Mutating a minibinder against a GIY-YIG nuclease family protein

The target is a GIY-YIG nuclease family protein from Nitrosocosmicus.

Target sequence: MAYKIILSSGKEIYLGLEKSVDRITIQNTLPLPPDIKIIYELSPNKSKFLNELKVHLMQMEVSTEIYPSFEKLESINLANFIYFDGFSRNKLIHEIHKLADATDLVFIMWKKFTESHLPSDGQKS

Starting binder sequence: QEPLSEKELLILILPTLIIDFAEDAEDEDRIIIEGDDFRVELTVDPNQGTIYLALRDKDDDIIFIVTKEAPPDDEIPEALEEAVDRLAEVFQ

Every structure and every effect on binding described here comes from computation, not from experiment.

1. Does Gln1Asn + Thr16Tyr + Asp29Ser + Ile33Tyr improve binding, given that the binder's Thr16 hydrogen-bonds to target Arg89 and touches Leu92 and Ile93, Ile33 rests on target Ile5, and the other two make little or no contact? No, predicted binding is worse, so the starting sequence remains the working design. The variant cannot be placed reliably on the target, perhaps because two bulky tyrosines crowd sites that held smaller side chains.

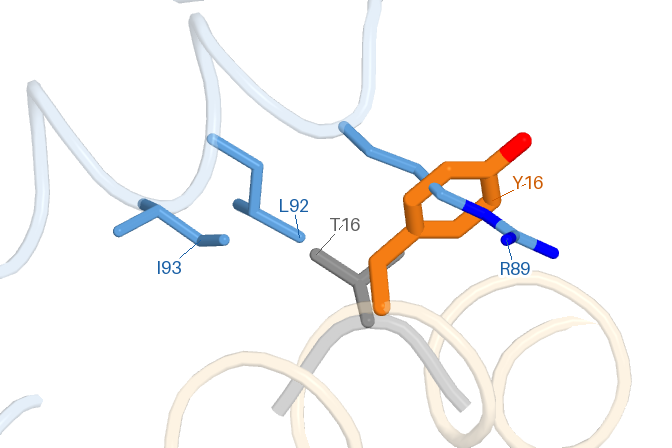
Thr16Tyr laid onto the earlier pose near target Arg89, Leu92 and Ile93, with the old side chain gray, the new one orange and target residues blue. Dashes in these pictures mark polar contacts in a single prediction; the text goes by what most predictions agree on, which may be fewer bonds.

2. Is binding worse or better with Leu4Asn + Leu10Ile + Ile33Leu, where the binder's Leu4 lies against target Leu17 and Phe84, Leu10 against target Tyr3, and Ile33 against target Ile5? Worse, by prediction, and no dependable pose emerges. Asparagine gives up a nonpolar contact surface, and the two changes in branching may also spoil the fit.

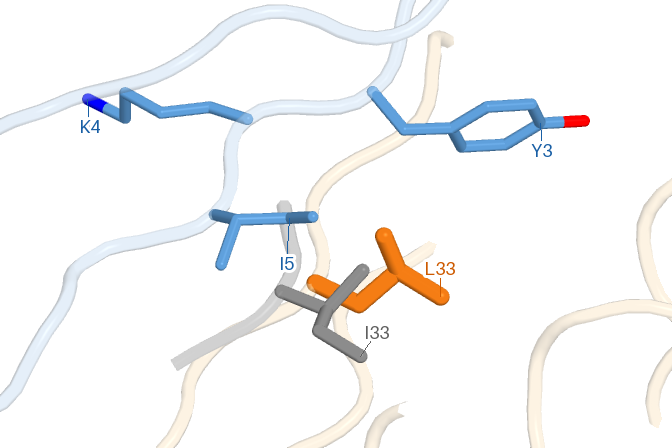
Ile33Leu beside target Tyr3, Lys4 and Ile5.

3. Pro3Val + Thr16Leu + Leu17Lys alters the binder's first helix, where Pro3 grazes target Asp22, Thr16 meets target Arg89, Leu92 and Ile93, and Leu17 covers target Ile5. Is binding preserved? No, it is predicted to be reduced. The new contacts are uncertain, but lysine would bring a charge to a hydrophobic spot, and leucine cannot make threonine's side-chain hydrogen bond.

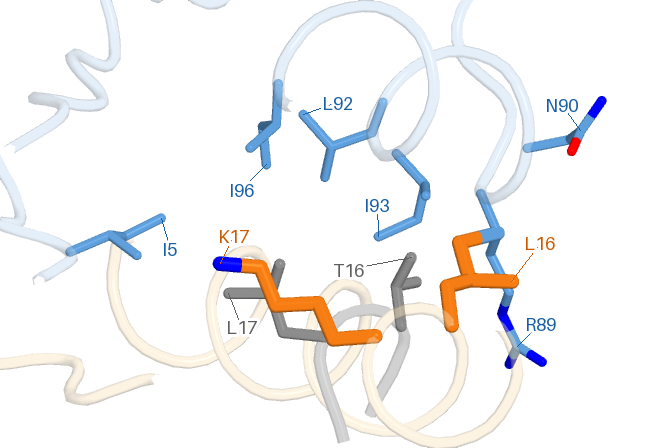
Thr16Leu and Leu17Lys with target Ile5, Arg89, Leu92 and Ile93.

4. Does Asp24Asn + Asp29Tyr + Ile31Phe + Phe38Val help, when the binder's two aspartates only brush target His97 and Ser8, Ile31 sits on target Ile5, and Phe38 on target Tyr3? No, computed binding falls, with no convincing arrangement of the two chains. Enlarging one hydrophobic contact while shrinking another could leave both a clash and a gap.

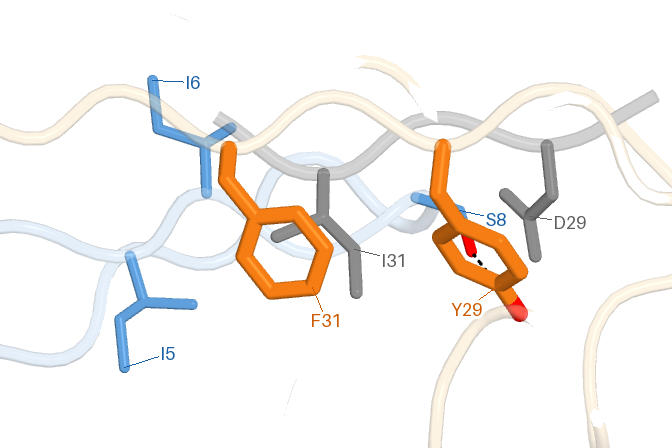
Ile31Phe and Asp29Tyr near target Ile5, Ile6 and Ser8.

5. Glu6Arg + Leu10Phe + Leu17Glu + Asp20Asn replaces binder residues that touch, respectively, the target's Met1 and Tyr3, its Tyr3, its Ile5, and its Ile93 and His97. Is binding worse or better? The prediction is worse, and the pose is unresolved. A carboxylate beside target Ile5 is a plausible cost, though the four mutations cannot be separated.

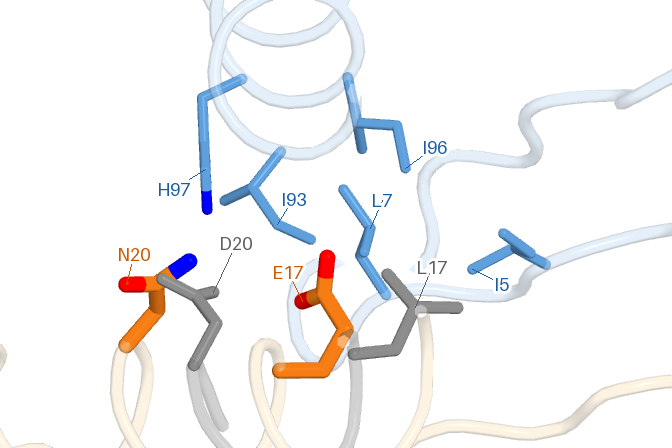
Leu17Glu and Asp20Asn with target Ile5, Leu7, Ile93, Ile96 and His97.

6. Leu4Tyr + Glu6Val + Pro15Asn + Asp29Pro changes the binder's Leu4, on target Leu17 and Phe84, and Glu6, on target Met1 and Tyr3, along with two residues that skim target Arg89 and Ser8. Is binding preserved? No, modelled binding is reduced, without a trustworthy pose. Proline removes a backbone hydrogen-bond donor and may distort the binder's first strand, which pairs with a target strand.

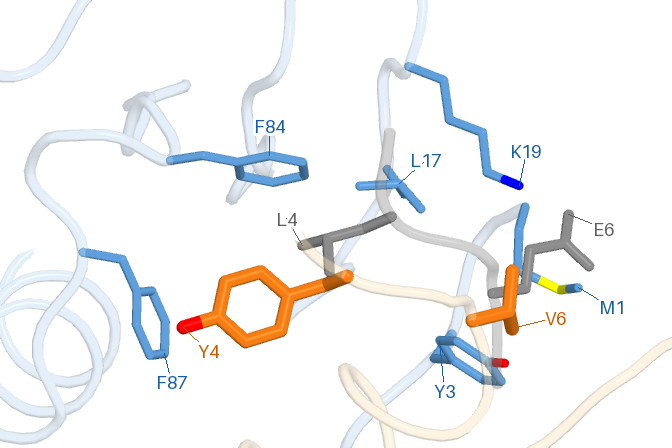
Glu6Val and Leu4Tyr near target Met1, Tyr3, Leu17 and Phe84.

7. Glu6Asp + Leu17Lys + Asp29Glu + Glu34Asp affects the binder's Glu6 on target Met1 and Tyr3, Leu17 on target Ile5, Asp29 near target Ser8, and Glu34, which forms a salt bridge with target Lys4. Does it bind better? No, it is predicted to bind worse. Its placement is unclear, but position 17 again takes a charge, and the shorter Asp34 may reach the target's lysine less well.

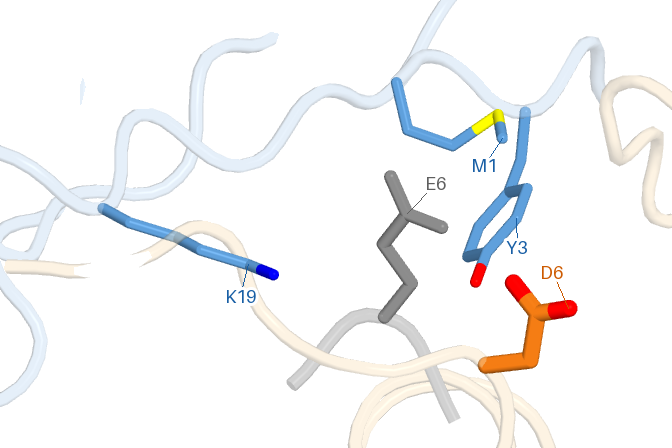
Glu6Asp laid onto the earlier pose, with target Met1, Tyr3 and Lys19.

8. Is binding worse or better with Leu12Trp + Leu17Glu + Asp20Asn, where the binder's Leu12 touches target Phe87, Leu17 touches target Ile5, and Asp20 lies on target Ile93 and hydrogen-bonds to His97? Worse in the calculation, which yields no settled complex. Every variant with a charge at binder position 17 has lost ground, suggesting a need for a nonpolar side chain, although other mutations always accompany it.

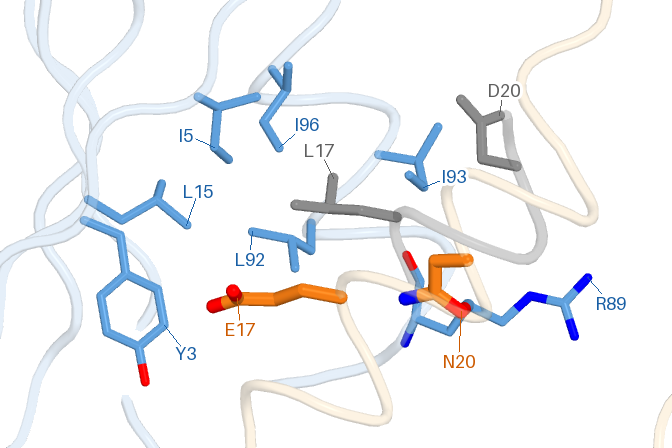
Leu17Glu and Asp20Asn among target Ile5, Leu92, Ile93 and Ile96.

9. Pro3Glu + Leu10Val + Ile32Leu + Glu34Arg changes the binder's Pro3, just reaching target Asp22, Leu10 on target Tyr3, and Ile32 and Glu34, whose backbones pair with target Ile6 and Lys4. Is binding preserved? No, it is expected to weaken. With no reliable pose, the simplest inference is that Arg34 turns the salt bridge to target Lys4 into repulsion.

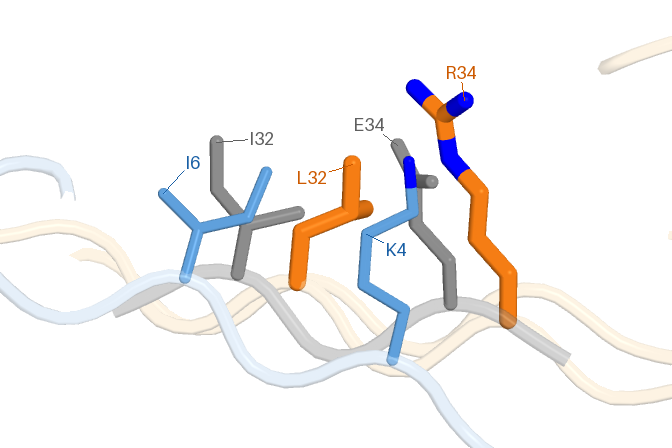
Glu34Arg and Ile32Leu with target Lys4 and Ile6.

10. Does Leu9Lys + Leu10Gly + Phe38Ser strengthen binding, given that all three original binder residues contact target Tyr3, and Leu9 also reaches target Leu17 and Ile24? No, predicted binding drops, and the binder finds no clear position. The mutations probably strip much of the hydrophobic cover from that tyrosine, and glycine may also loosen the helix.

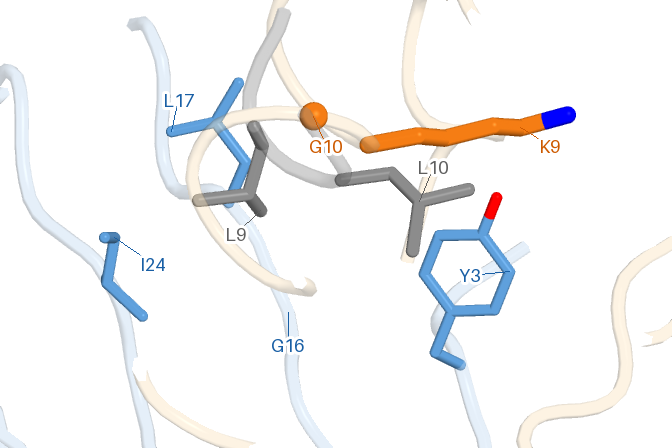
Leu9Lys and Leu10Gly near target Tyr3, Gly16, Leu17 and Ile24.

11. Is binding worse or better with Glu6Asp + Ile33Val + Ile65Asn, where the binder's Glu6 meets target Met1 and Tyr3, Ile33 meets target Ile5, and Ile65 has no lasting target contact? Neither: predicted binding is about the same, and the variant is not carried forward. Shortening residues 6 and 33 by one carbon may be tolerable, but the uncertain pose makes this weak evidence.

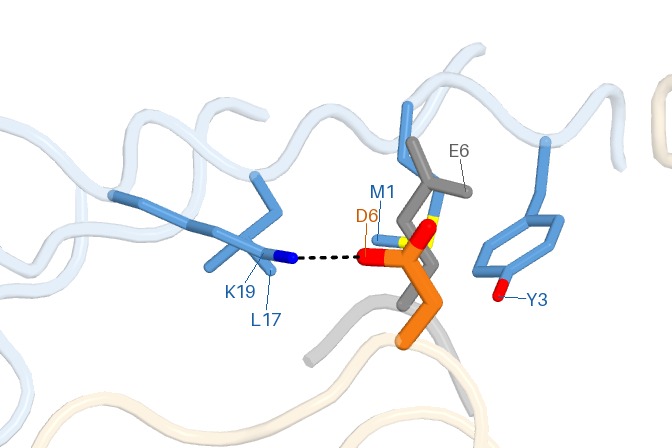
Glu6Asp beside target Met1, Tyr3, Leu17 and Lys19.

12. Ser5Ala + Pro15Tyr + Ile19Arg + Ile31Asn replaces the binder's Ile31, which rests on target Ile5, plus Ser5, glancing off target Leu17 and Lys19, and two residues at the fringe of target Arg89. Is binding preserved? No, computed binding is reduced, and the geometry is in doubt. Putting a polar amide at the only substantial contact of the four is a likely contributor.

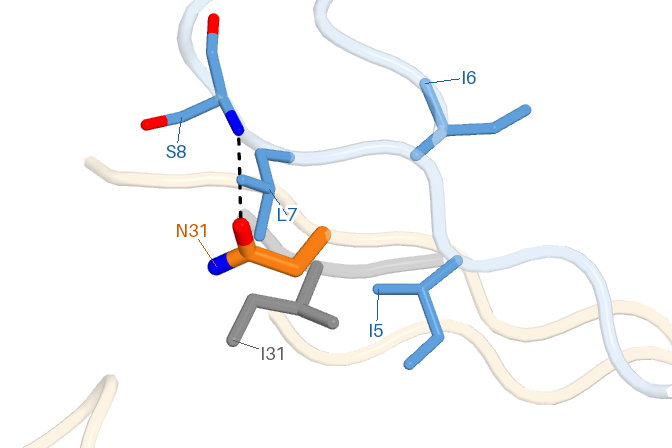
Ile31Asn with target Ile5, Ile6, Leu7 and Ser8.

13. Glu6Met + Leu10Ile + Ile32Leu + Glu34Pro swaps two binder helix residues touching target Tyr3 and two strand residues paired with target Ile6 and Lys4. Does it bind better? No, the prediction is for worse binding, with no credible pose. Pro34 is a natural suspect, since it can neither form the salt bridge nor donate a backbone hydrogen bond to target Lys4.

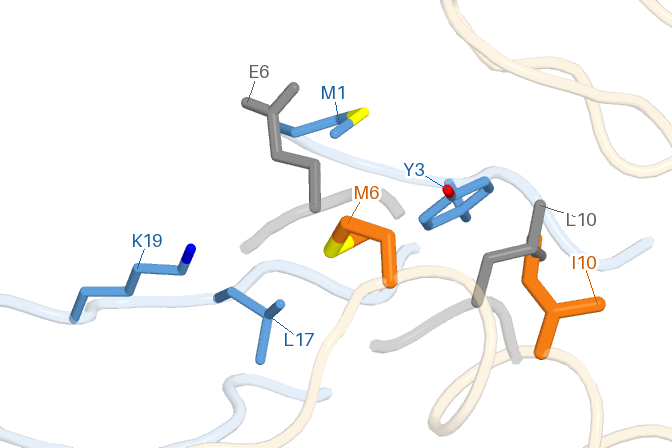
Glu6Met and Leu10Ile near target Met1, Tyr3, Leu17 and Lys19.

14. Is binding worse or better with Leu12Ile + Ile13Leu + Gly35Ser, where the binder's Leu12 touches target Phe87, Ile13 touches target Leu15 and Leu92, and Gly35 hardly reaches target Ala2 and Tyr3? Better, by prediction, and this becomes the working design. Ile12 and Leu13 keep their predecessors' partners, while Leu13 and Ser35 both settle against target Tyr3. Elsewhere, the binder's Leu4 leaves target Leu17, Leu9 leaves target Tyr3, and Glu6 loses a backbone hydrogen bond with that tyrosine. A closer fit around the tyrosine may outweigh these losses, though no single mutation can be credited.

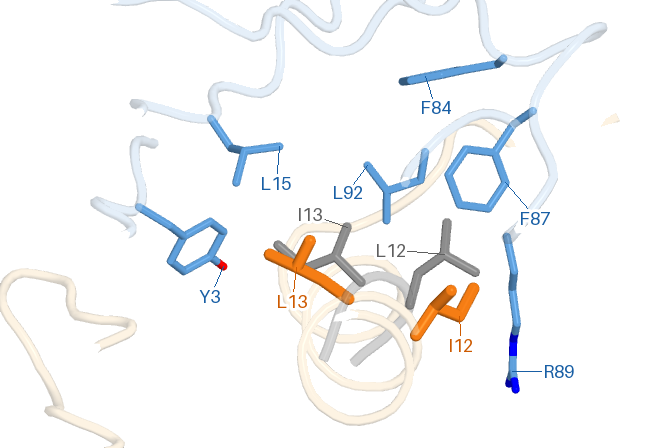
Ile13Leu and Leu12Ile with target Tyr3, Leu15, Phe87 and Leu92.

15. Is binding preserved with Pro3Phe + Ser5Thr + Ile12Glu, when the working design's Pro3 lies on target Phe84, Ser5 brushes target Leu17, and Ile12 lies on target Phe87? No, modelled binding is reduced, and the variant is set aside. Phe3 touches target Lys19 instead, and Glu12 forms a salt bridge with target Arg89. The binder's Glu6 and Leu9 regain their links to target Tyr3, while Ile33 leaves target Ile5. The gains may fail to repay the lost hydrophobic packing, but the contacts do not settle the cause.

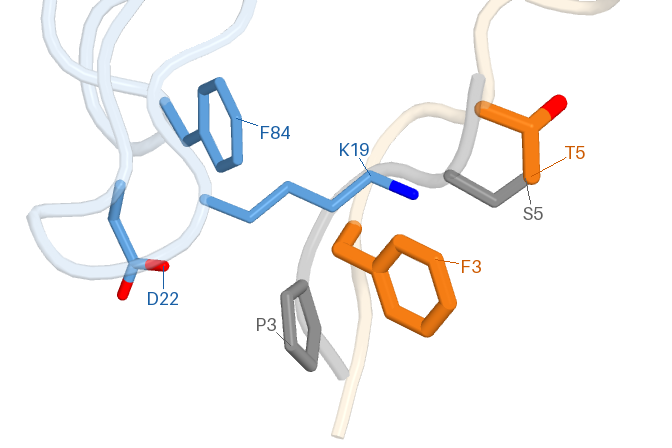
Pro3Phe and Ser5Thr near target Lys19, Asp22 and Phe84.

16. Does Thr16Ser + Ile31Glu + Ile33Val improve binding, with the binder's Thr16 currently against target Arg89 and Ile93, Ile31 against target Ile5 and Leu7, and Ile33 against target Ile5? No, predicted binding is far worse, and no firm pose results. Glu31 probably forces a charge into a hydrophobic patch, while the other two mutations each trim away a methyl group.

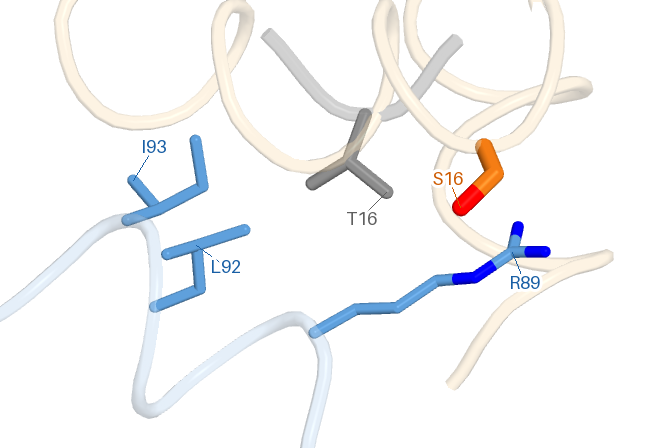
Thr16Ser laid onto the earlier pose, with target Arg89, Leu92 and Ile93.

17. Glu6Met + Ile12Glu + Asp20Asn + Ile32Val changes the binder's Glu6 on target Met1, Ile12 on target Phe87, Asp20 on target Ile93 and His97, and Ile32, paired with target Ile6. Is binding worse or better? Far better in the prediction, and this becomes the working design. The binder shifts on the target: Met6 nestles against target Tyr3, Leu17 and Ile24, Glu12 forms a salt bridge with target Arg89, and Asn20 and Val32 keep the earlier contacts. The binder's Leu9 gains target Phe87 and Arg89, and Leu10 gains target Leu15, while Leu4, Leu13 and Thr16 lose target Phe84, Leu15 and Arg89, respectively. Methionine plausibly suits its nonpolar surroundings, and Leu9 may replace the packing given up at position 12. Glu6Met, Ile12Glu and Asp20Asn each appear in earlier losing variants, so the benefit seems to depend on context.

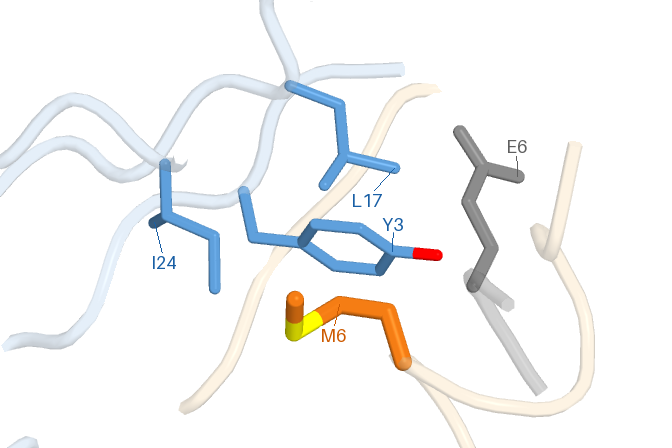
Glu6Met with target Tyr3, Leu17 and Ile24, the old binder laid onto the new pose.

18. Is binding preserved with Ile19Arg + Arg30Val + Val32Ile, where the binder's Ile19 has no consistent target contact and Arg30 and Val32 pair through their backbones with target Ser8 and Ile6? No, computed binding is greatly reduced, with no secure pose. The contacts do not explain this well, since backbone pairing could survive and earlier working designs carry Ile32. An effect on the binder's own fold is possible.

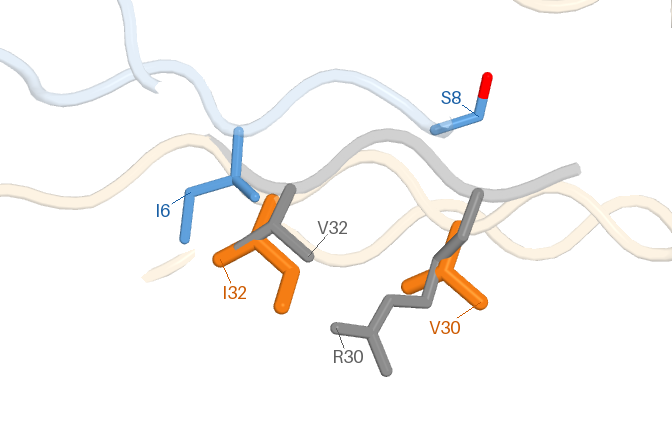
Val32Ile and Arg30Val beside target Ile6 and Ser8.

19. Asn20Met + Glu23Ala + Glu34Asp + Phe38Arg alters the binder's Asn20, hydrogen-bonded to target His97, Glu23 on target Ser8 and Ser9, Glu34, salt-bridged to target Lys4, and Phe38 on target Tyr3. Does it bind better? No, it is predicted to bind far worse and cannot be positioned with confidence. Likely costs include a lost hydrogen bond, a shorter reach to the lysine, and a charge replacing an aromatic contact.

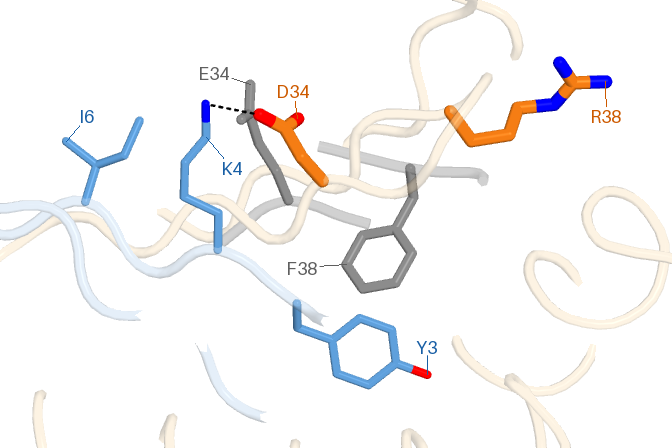
Glu34Asp and Phe38Arg with target Tyr3, Lys4 and Ile6.

The best design overall is variant 17, which differs from the start by Glu6Met + Leu12Glu + Ile13Leu + Asp20Asn + Ile32Val + Gly35Ser. Its predicted binding is far better than the starting design's, and its interface is modelled with confidence.

Final binder sequence: QEPLSMKELLIELLPTLIINFAEDAEDEDRIVIESDDFRVELTVDPNQGTIYLALRDKDDDIIFIVTKEAPPDDEIPEALEEAVDRLAEVFQ

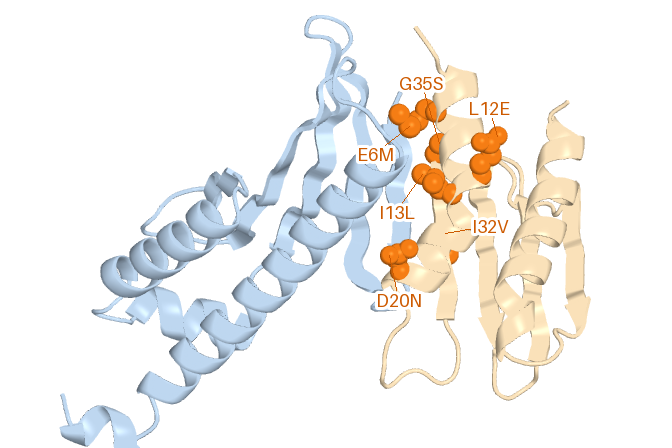
The whole final complex, with the target pale blue, the binder pale orange and the side chains that differ from the start as orange spheres.

What does this target want from a binder? The predictions favor a helix with a largely hydrophobic face, next to a strand that pairs with the target's own. On the binder's helix, Met6 and Leu10 cover the patch formed by target Tyr3, Leu15, Leu17 and Ile24, while Leu9, Leu13, Thr16 and Leu17 run along target Phe87, Arg89 and Ile93. The binder's Phe21 adds an aromatic ring against target Leu7, Ile96 and His97. Polar side chains fit where they have partners, as with an acid at position 12 for target Arg89 and a hydrogen-bonding residue at position 20 for target His97.

On the strand, the predictions favor intact backbone pairing of binder positions 30, 32 and 34 with target Ser8, Ile6 and Lys4, with aliphatic side chains at 31 and 32 and glutamate at 34. The binder's small Ser35 and aromatic Phe38 help enclose target Tyr3. The predictions argue against charges at binder positions 17 and 31, proline in the pairing strand, and replacing Glu34, Leu10 or Phe38. Because every variant combines several mutations, each of these preferences remains an inference.